# Antibody variants against the divalent-cation tolerance protein CutA

An aspartate on a loop of the divalent-cation tolerance protein CutA was reached by both chains of the starting antibody Fv. The rest of the site combined further acidic residues, several aromatic rings and the end of a helix. None of these antibodies was made or assayed, and all structures and binding outcomes are computed predictions.

Target sequence: MATPIQLTLCTTDSYDSAKQLAHSLVEKKLVACVNIVPNMTSVYSWEGQIHEDPEWLMLIKSTAERLENIKSAISAIHPYDSPELISINIEDGLPDYLKWVQDSVK

Starting antibody: VH: QVQLVQSGAEVKKPGSSVKVSCKASGYTKKSGYVSWVRQAPGQGLEYLGYIAPKDGETNYNEKFKGRVTITADKSTSTAYMELSSLRSEDTAVYYCARDEFTRKITLPEAVWGQGTMVTVSS VL: DVVMTQSPLSLPVTLGQPASISCRSSQSVINSEGANRLNWFQQRPGQSPRRLIYKALIRDSGVPDRFSGSGSGTDFTLKISRVEAEDVGVYYCMQDLQLPYTFGQGTKLEIK

Predicted structure:
């Protein structure tokens, strides 16, 4: 089995929104940490046109057990209808860091 | 950046019909519902229905079923609301409103027209 | 239809003081993704409605931060932290979970 740790990627439209989401998740102990990455450009096709948008990326460290709670908490306050919110399992890492992530969530 | 401009005020006799237009300017998106809402003098807001631009699908508030018809002309970026068998209680300001529709969000009634006063009197 | 009930229907407020408007829906307005499909609109005298809040909590672009939304499920509140003269008008809640979309009766805010 992989570790019980997941990295969840979520995008939003502003630093203020990213900060609000990050604080909400950490305060509720749903996640151990959120990195907010500025200066991201999203390139995508919509209605036959190519778009380029500035967005903010959140790198969310938590457990697989918390994922559904994370989805609900984000959906409640996220400015988008269907935000990018996707998860990958963490294969391995420094043991003390992985333990810290597990111990930080309830 | 969408602006909605509606046709001018109308005075109608009971039993007749009225057709209000709603022209979008600055509209660059292919889709987004156009909704119609009315407000009788001194009263609240009442939803009439919508038209979906991609397939022309309409939905009408059951209260107005059989009397309201909502259409759209893509070539002129104009939506229309026709209300038939007018009664004095149909006297109201009629608003069109358009959704904000992007890959990221759909918000109903994001942009409103200026309103069209329709007066029904003998 | 989902019935939206506002209180109070009339709200006289002293300039600079807070105001609070309640909205209750006849059924939950939470969608399958956990978001509250609840909007707040402002209609100033002689003007078209303007959206202030969507998804119960999120201010629309250009809306001053003195406006805030709260609540979930069936009970919602719009708050104005310090009422200004330009806030005079009628405030409506609206659900957009299911058709037909429905509005509350409106709350008339006046400066006393």
């Amino acid at each position: 089995m992989a570790t019980p740790i997941q990295l969840t990627l979520c995008t939003t439209d502003s630093y203020d929104s990213a900060k609000q989401l990050a604080h909400s998740l950490v305060e509720k102990k749903l996640v151990a940490c959120v990195n907010i990455v500025p200066n991201m450009t999203s390139v995508y096709s919509w209605e036959g046109q190519i778009h380029e948008d500035p967005e903010w990326l959140m790198l969310i460290k938590s457990t697989a057990e918390r994922l559904e709670n994370i989805k609900s908490a984000i959906s409640a306050i996220h400015p988008y209808d269907s935000p990018e919110l996707i998860s990958i399992n963490i294969e391995d890492g420094l043991p003390d860091y992985l333990k810290w992530v597990q111990d930080s969530v309830k | 950046q969408v602006q909605l401009v509606q046709s001018g005020a109308e005075v109608k006799k009971p039993g007749s019909s009225v057709k209000v237009s709603c022209k979008a300017s600055g509209y660059t998106k292919k889709s987004g519902y156009v909704s119609w809402v009315r407000q009788a003098p001194g009263q609240g807001l009442e939803y009439l229905g919508y038209i979906a631009p991609k397939d022309g699908e309409t939905n009408y508030n059951e209260k107005f079923k059989g009397r309201v018809t909502i259409t759209a002309d893509k070539s002129t970026s104009t939506a229309y609301m026709e209300l038939s068998s007018l009664r004095s209680e149909d006297t109201a300001v009629y608003y069109c409103a358009r959704d904000e529709f992007t890959r990221k969000i759909t918000l109903p009634e994001a942009v409103w027209g200026q309103g069209t006063m329709v007066t029904v009197s003998s | 239809d989902v019935v939206m009930t506002q209180s109070p229907l009339s709200l006289p407020v002293t300039l600079g003081q807070p105001a609070s408007i309640s909205c209750r829906s006849s059924q939950s307005v939470i969608n399958s993704e956990g978001a509250n499909r609840l909007n707040w609109f402002q209609q100033r005298p002689g003007q078209s409605p303007r959206r202030l809040i969507y998804k119960a909590l999120i201010r629309d672009s250009g809306v001053p931060d003195r406006f805030s939304g709260s609540g979930s499920g069936t009970d919602f509140t719009l708050k104005i932290s310090r009422v200004e003269a330009e806030d005079v008008g009628v405030y409506y809640c609206m659900q957009d979970l299911q058709l037909p979309y429905t509005f509350g009766q409106g709350t008339k805010l006046e400066i006393k």

Numbering is sequential along each chain. Antibody residues are marked heavy or light, and all others belong to CutA. Each round was built on and compared with the reference, the best design up to that point.

## 1. Heavy T102→I and T106→R

Together, heavy T102→I and T106→R gave a poorer predicted binder. Heavy T102 had only grazed W46, while heavy T106 made a backbone hydrogen bond to D81. The variant could not be placed reliably, leaving the responsible replacement unknown.

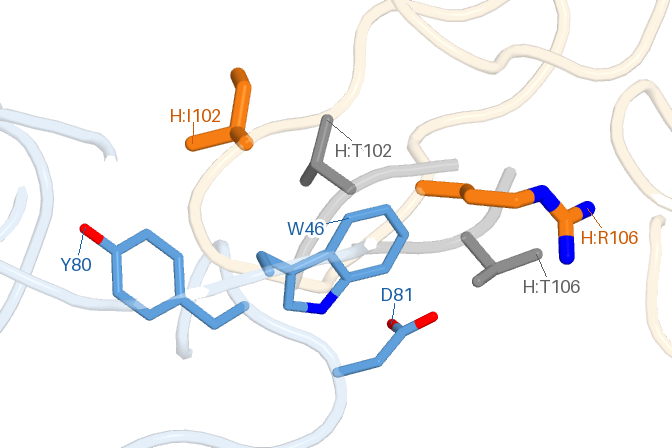
Heavy T102→I and T106→R near W46, Y80 and D81, with old side chains gray, new ones orange and target residues blue. These views use one predicted model apiece and draw its polar contacts as dashes; the discussion ignores those that don't recur across predictions.

## 2. Heavy I105→R

Heavy I105→R produced a better predicted binder, which became the reference. The isoleucine had rested against D81, whereas the arginine formed a salt bridge with D13 and lay against Y80. A long cationic side chain probably suited these acidic and aromatic neighbors, although heavy K104 lost its salt bridge with E55.

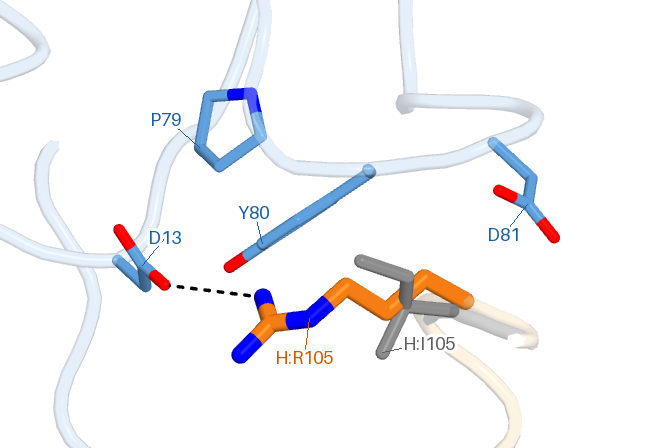
Heavy I105→R among D13, P79, Y80 and D81.

## 3. Light I58→F

Light I58→F left predicted binding about the same and was not retained. The ring extended the isoleucine's packing against I77 and H78 to P79, but light K55 lost its hydrogen bond to the S75 backbone, possibly offsetting the gain.

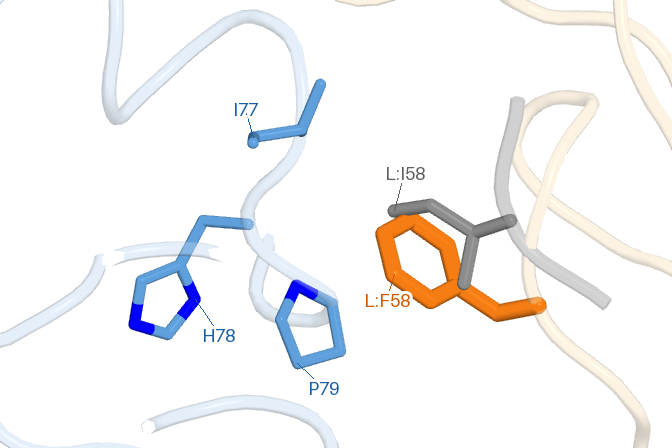
Light I58→F beside I77, H78 and P79.

## 4. Light E33→N

With light E33→N, the antibody was a comparable predicted binder, and the reference stood. A backbone hydrogen bond to S75 gave way to glancing contact with S75, D81 and S82, and light I58 left H78. Neither lost contact appeared essential.

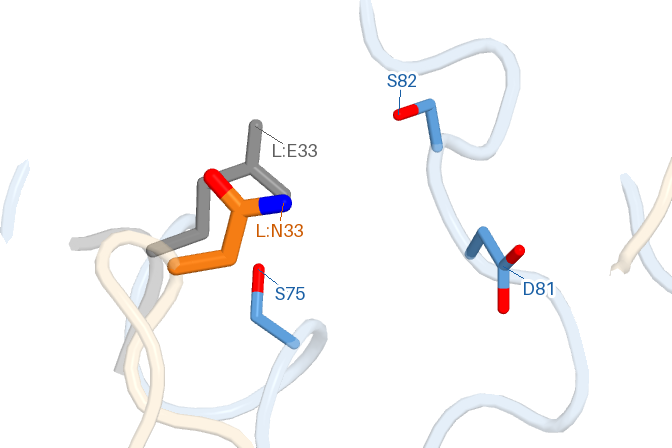
Light E33→N with S75, D81 and S82.

## 5. Light K55→N

Light K55→N made a far poorer predicted binder. The lysine had hydrogen-bonded to the backbone of S75, H78 and Y80, where a helix runs into a loop. No dependable complex emerged with asparagine, which probably lacked the reach and charge to engage those carbonyls.

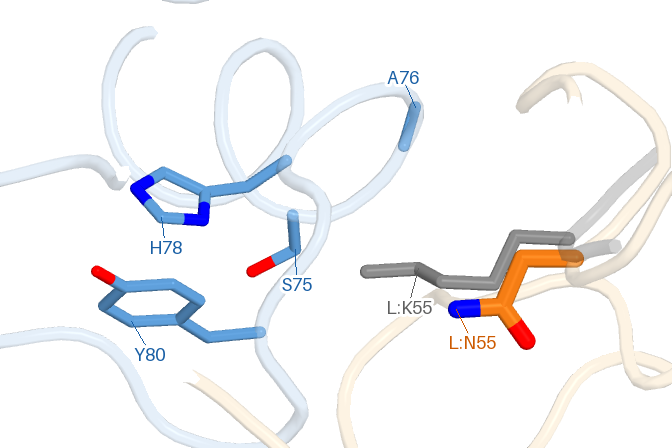
Light K55→N, overlaid on the earlier pose, with S75, A76, H78 and Y80.

## 6. Heavy E109→L

Predicted binding was essentially unchanged by heavy E109→L, which was set aside. Although this position lies in CDR-H3, neither side chain kept a consistent contact with CutA.

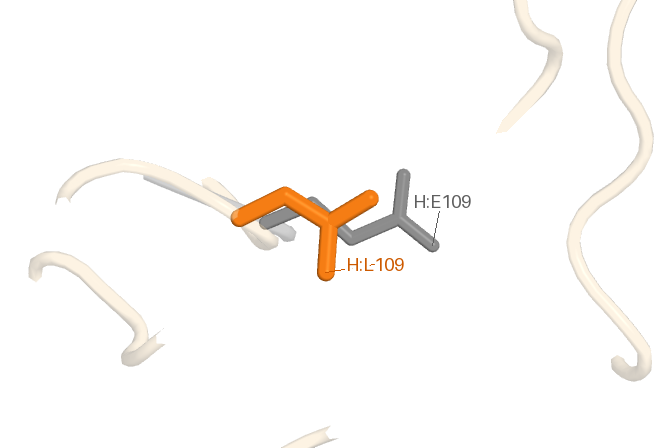
Heavy E109→L, with no target residue close enough to show.

## 7. Heavy R103→Y and light L57→I

A far poorer predicted binder resulted from heavy R103→Y with light L57→I. The arginine had lain against Y44 and W46, and the leucine against I77. A rigid ring or shifted branching could have disturbed this packing, but without a trustworthy model the cause remained open.

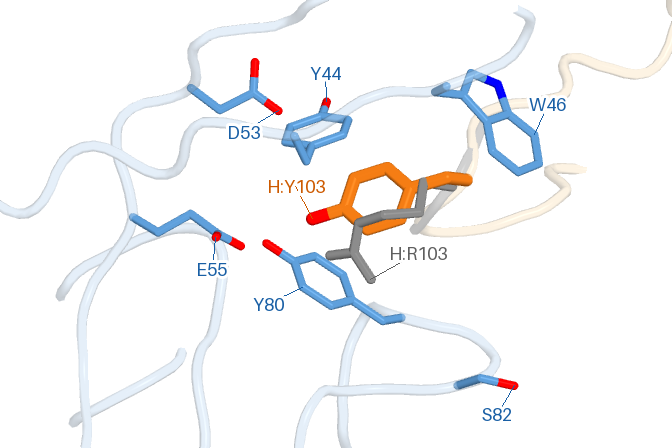
Heavy R103→Y near Y44, W46, D53 and E55.

## 8. Heavy K29→S and K30→T

Heavy K29→S and K30→T yielded a similar predicted binder and were not carried forward. Neither lysine had steadily touched CutA. The serine hydrogen-bonded to E47 and the threonine brushed it, without evident benefit.

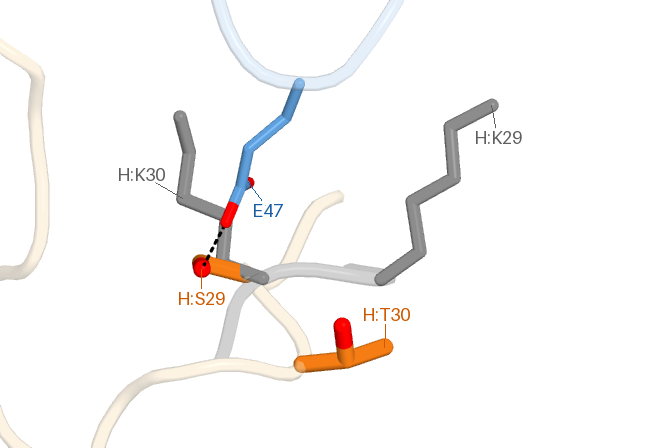
Heavy K29→S and K30→T beside E47, with the old binder overlaid on the new pose.

## 9. Light A35→Q and K55→T

Combining light A35→Q and K55→T gave a much poorer predicted binder. The alanine had scarcely touched S75, while the lysine bonded to the backbone of S75, H78 and Y80. The variant's placement was uncertain. Round 5 suggested the missing lysine as the cause, though the glutamine may have contributed.

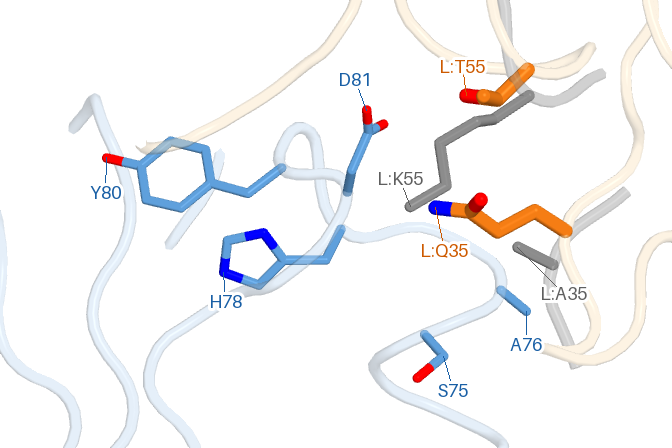
Light A35→Q and K55→T near S75, H78, Y80 and D81.

## 10. Heavy F101→M and R103→K

Heavy F101→M with R103→K was an equivalent predicted binder, so the reference stayed. Methionine kept little of the phenylalanine's contact with W46, and light I58 lost contact with H78. Lysine preserved the arginine's packing against Y44 and W46, plausibly because both have long aliphatic stems.

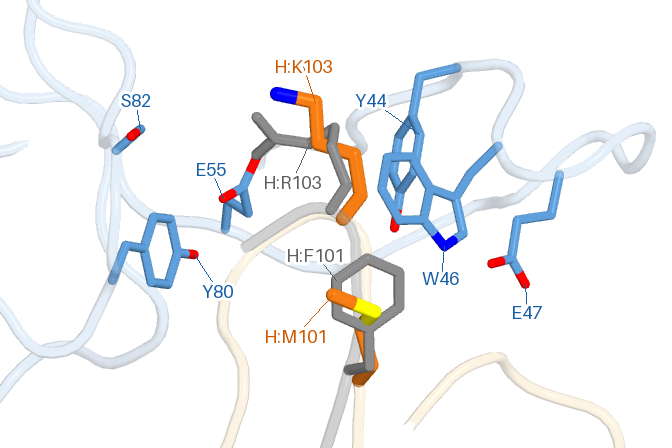
Heavy F101→M and R103→K with Y44, W46, E47 and E55.

## 11. Heavy K104→R and R105→K

The exchange of heavy K104→R and R105→K made a poorer predicted binder. Heavy R104 kept the D53 salt bridge and D81 backbone bond, adding an E55 salt bridge and a Y44 hydrogen bond. Heavy K105 still reached D13 and Y80, and heavy T106 gained a hydrogen bond to D81. These contacts did not explain the decline.

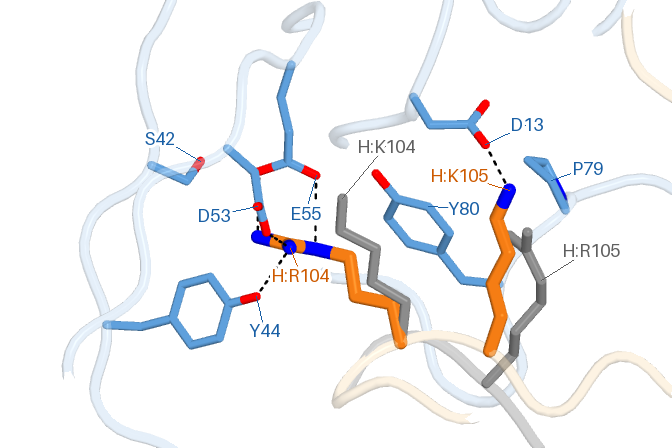
Heavy K104→R and R105→K among D13, Y44, D53, E55 and Y80.

## 12. Heavy K104→Y and R105→W

After heavy K104→Y and R105→W, the antibody was a far poorer predicted binder. The original pair had formed salt bridges with D53 and D13, respectively, and both touched Y80. No convincing arrangement was found for the variant, perhaps because it removed both charges while adding bulk.

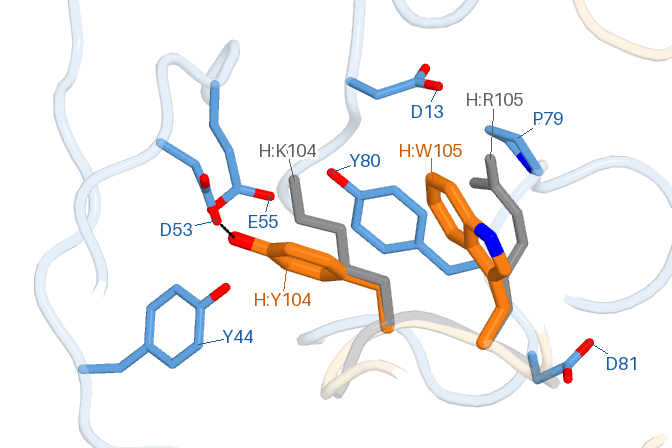
Heavy K104→Y and R105→W near D13, D53, Y80 and D81.

## 13. Light K55→M

Light K55→M resulted in a much poorer predicted binder, with no reliable binding geometry. Methionine approximates lysine's shape but cannot donate its hydrogen bonds to the S75, H78 and Y80 backbone. Taken with rounds 5 and 9, this pointed to the charged amino group as the important feature.

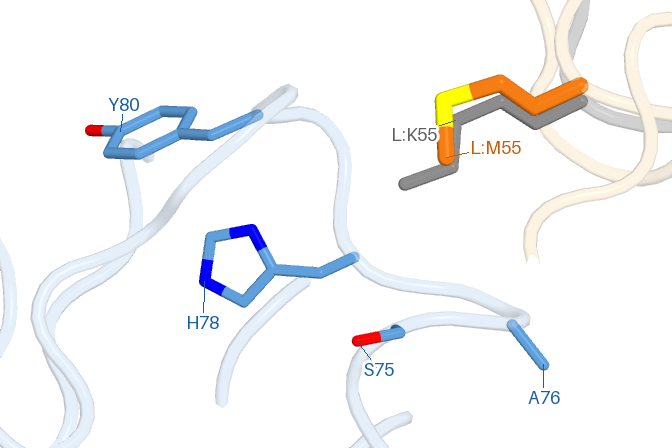
Light K55→M, superimposed on the earlier pose, with S75, A76, H78 and Y80.

## 14. Heavy K29→S and light I58→F

Pairing heavy K29→S with light I58→F gave a better predicted binder and a new reference. Unlike the lysine, heavy S29 hydrogen-bonded to E47, as heavy Y27 now did too. Light F58 added P79 to the packing against I77 and H78, while light K55 again released S75. Neither replacement had helped in its earlier setting, so modest contributions may have added up.

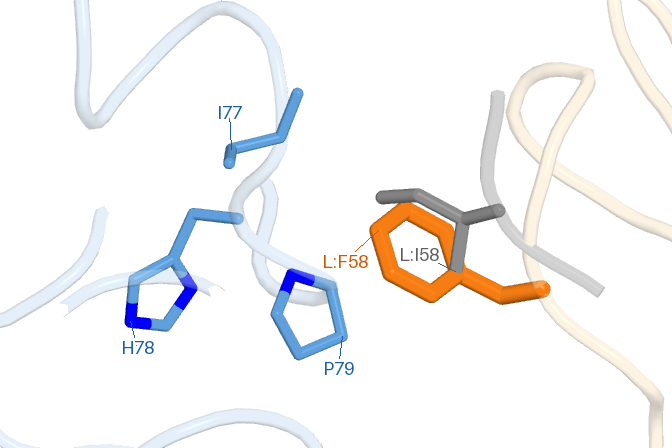
Light I58→F against I77, H78 and P79.

## 15. Heavy K104→F

Heavy K104→F was a poorer predicted binder. The phenylalanine retained the D81 backbone bond and packing against D53, E55 and Y80, and also reached Y44. That added surface apparently could not compensate for the lost D53 salt bridge.

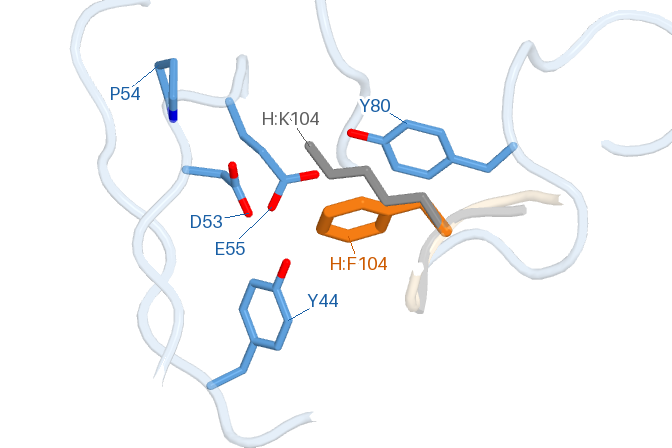
Heavy K104→F with Y44, D53, E55 and Y80.

## 16. Heavy F101→V and light E33→K

A better predicted binder came from heavy F101→V with light E33→K, and both entered the reference. The valine gave up most of the contact with W46. The lysine traded the glutamate's backbone bond to S75 for hydrogen bonds to S82 and the D81 backbone. Reversing the charge near acidic D81 plausibly helped, but neither replacement was examined alone.

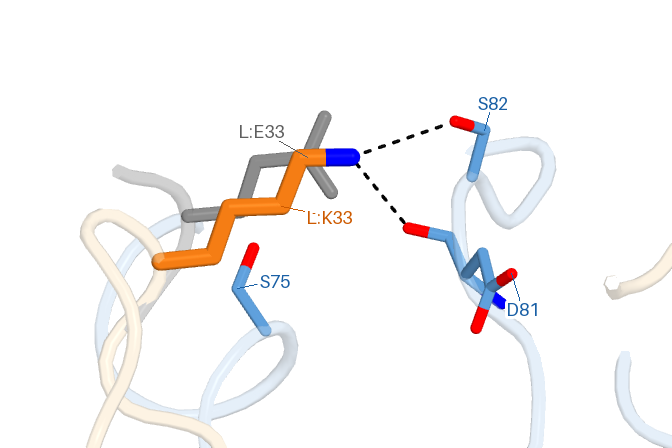
Light E33→K beside S75, D81 and S82.

## 17. Heavy S31→R and light R37→Q

Heavy S31→R and light R37→Q left predicted binding roughly level and were not adopted. The serine's hydrogen bond to E47 and the light R37 salt bridge with D81 both disappeared. Light K55 lost its H78 bond but gained P79 packing and its own D81 salt bridge, which may have compensated.

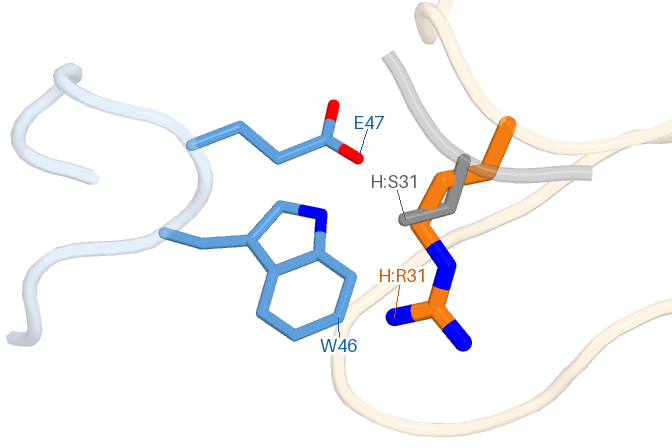
Heavy S31→R near W46 and E47.

## 18. Heavy K104→W

Heavy K104→W gave a poorer predicted binder. Tryptophan lay against Y44 and Y80 and bonded backbone to backbone with D81 and S82, but offered D53 a hydrogen bond in place of a salt bridge. Heavy R103 lost a salt bridge with E55, and heavy R105 and light K33 lost hydrogen bonds to P79 and S82, respectively. Both the missing charge and the added bulk may have mattered.

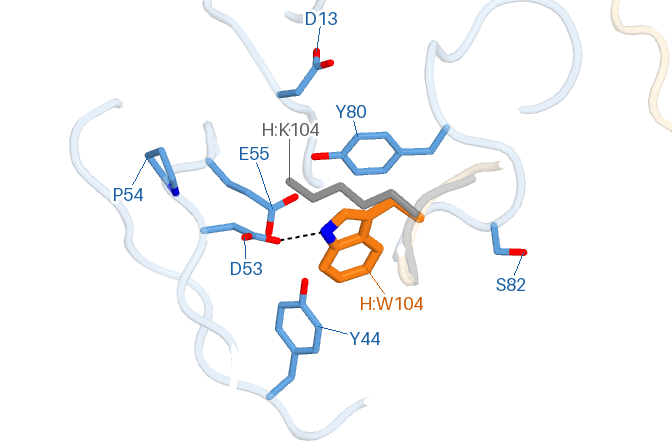
Heavy K104→W among Y44, D53, E55, Y80 and S82.

## The resulting design and its interface

The best design came from round 16 and was a far better predicted binder than the start, with an interface modelled at moderate confidence. It carried heavy K29→S, F101→V and I105→R, and light E33→K and I58→F.

Final antibody: VH: QVQLVQSGAEVKKPGSSVKVSCKASGYTSKSGYVSWVRQAPGQGLEYLGYIAPKDGETNYNEKFKGRVTITADKSTSTAYMELSSLRSEDTAVYYCARDEVTRKRTLPEAVWGQGTMVTVSS VL: DVVMTQSPLSLPVTLGQPASISCRSSQSVINSKGANRLNWFQQRPGQSPRRLIYKALFRDSGVPDRFSGSGSGTDFTLKISRVEAEDVGVYYCMQDLQLPYTFGQGTKLEIK

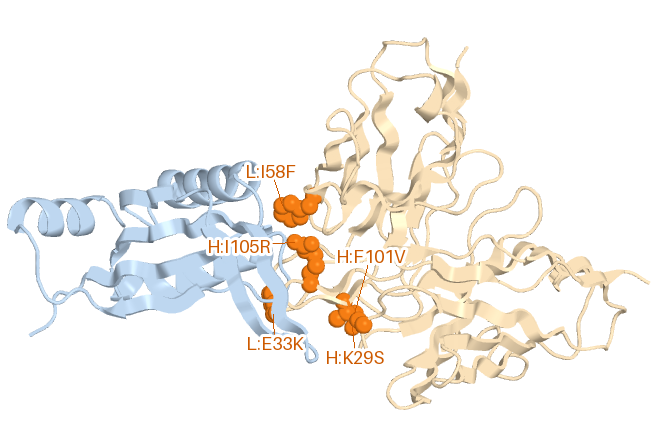
The final complex, with CutA pale blue, the antibody pale orange and side chains that differ from the start as orange spheres.

The predictions favored precisely placed positive charges: lysine at light 55 for the H78 and Y80 backbone, lysine at heavy 104 for D53, and arginine at heavy 105 for D13 and Y80. Heavy 103 accepted arginine or lysine against Y44 and W46. As parts of paired replacements, the predictions also favored a small hydroxyl residue at heavy 29 near E47, an aromatic ring at light 58 over I77, H78 and P79, and lysine at light 33 near D81 and S82. Heavy 101 did not need a ring.

The predictions argued against uncharged residues at light 55, aromatics at heavy 104, and exchanging the residues at heavy 104 and 105. Heavy T102→I with T106→R, and heavy R103→Y with light L57→I, were disfavored as pairs. Extra contacts alone did not reliably make a better predicted binder.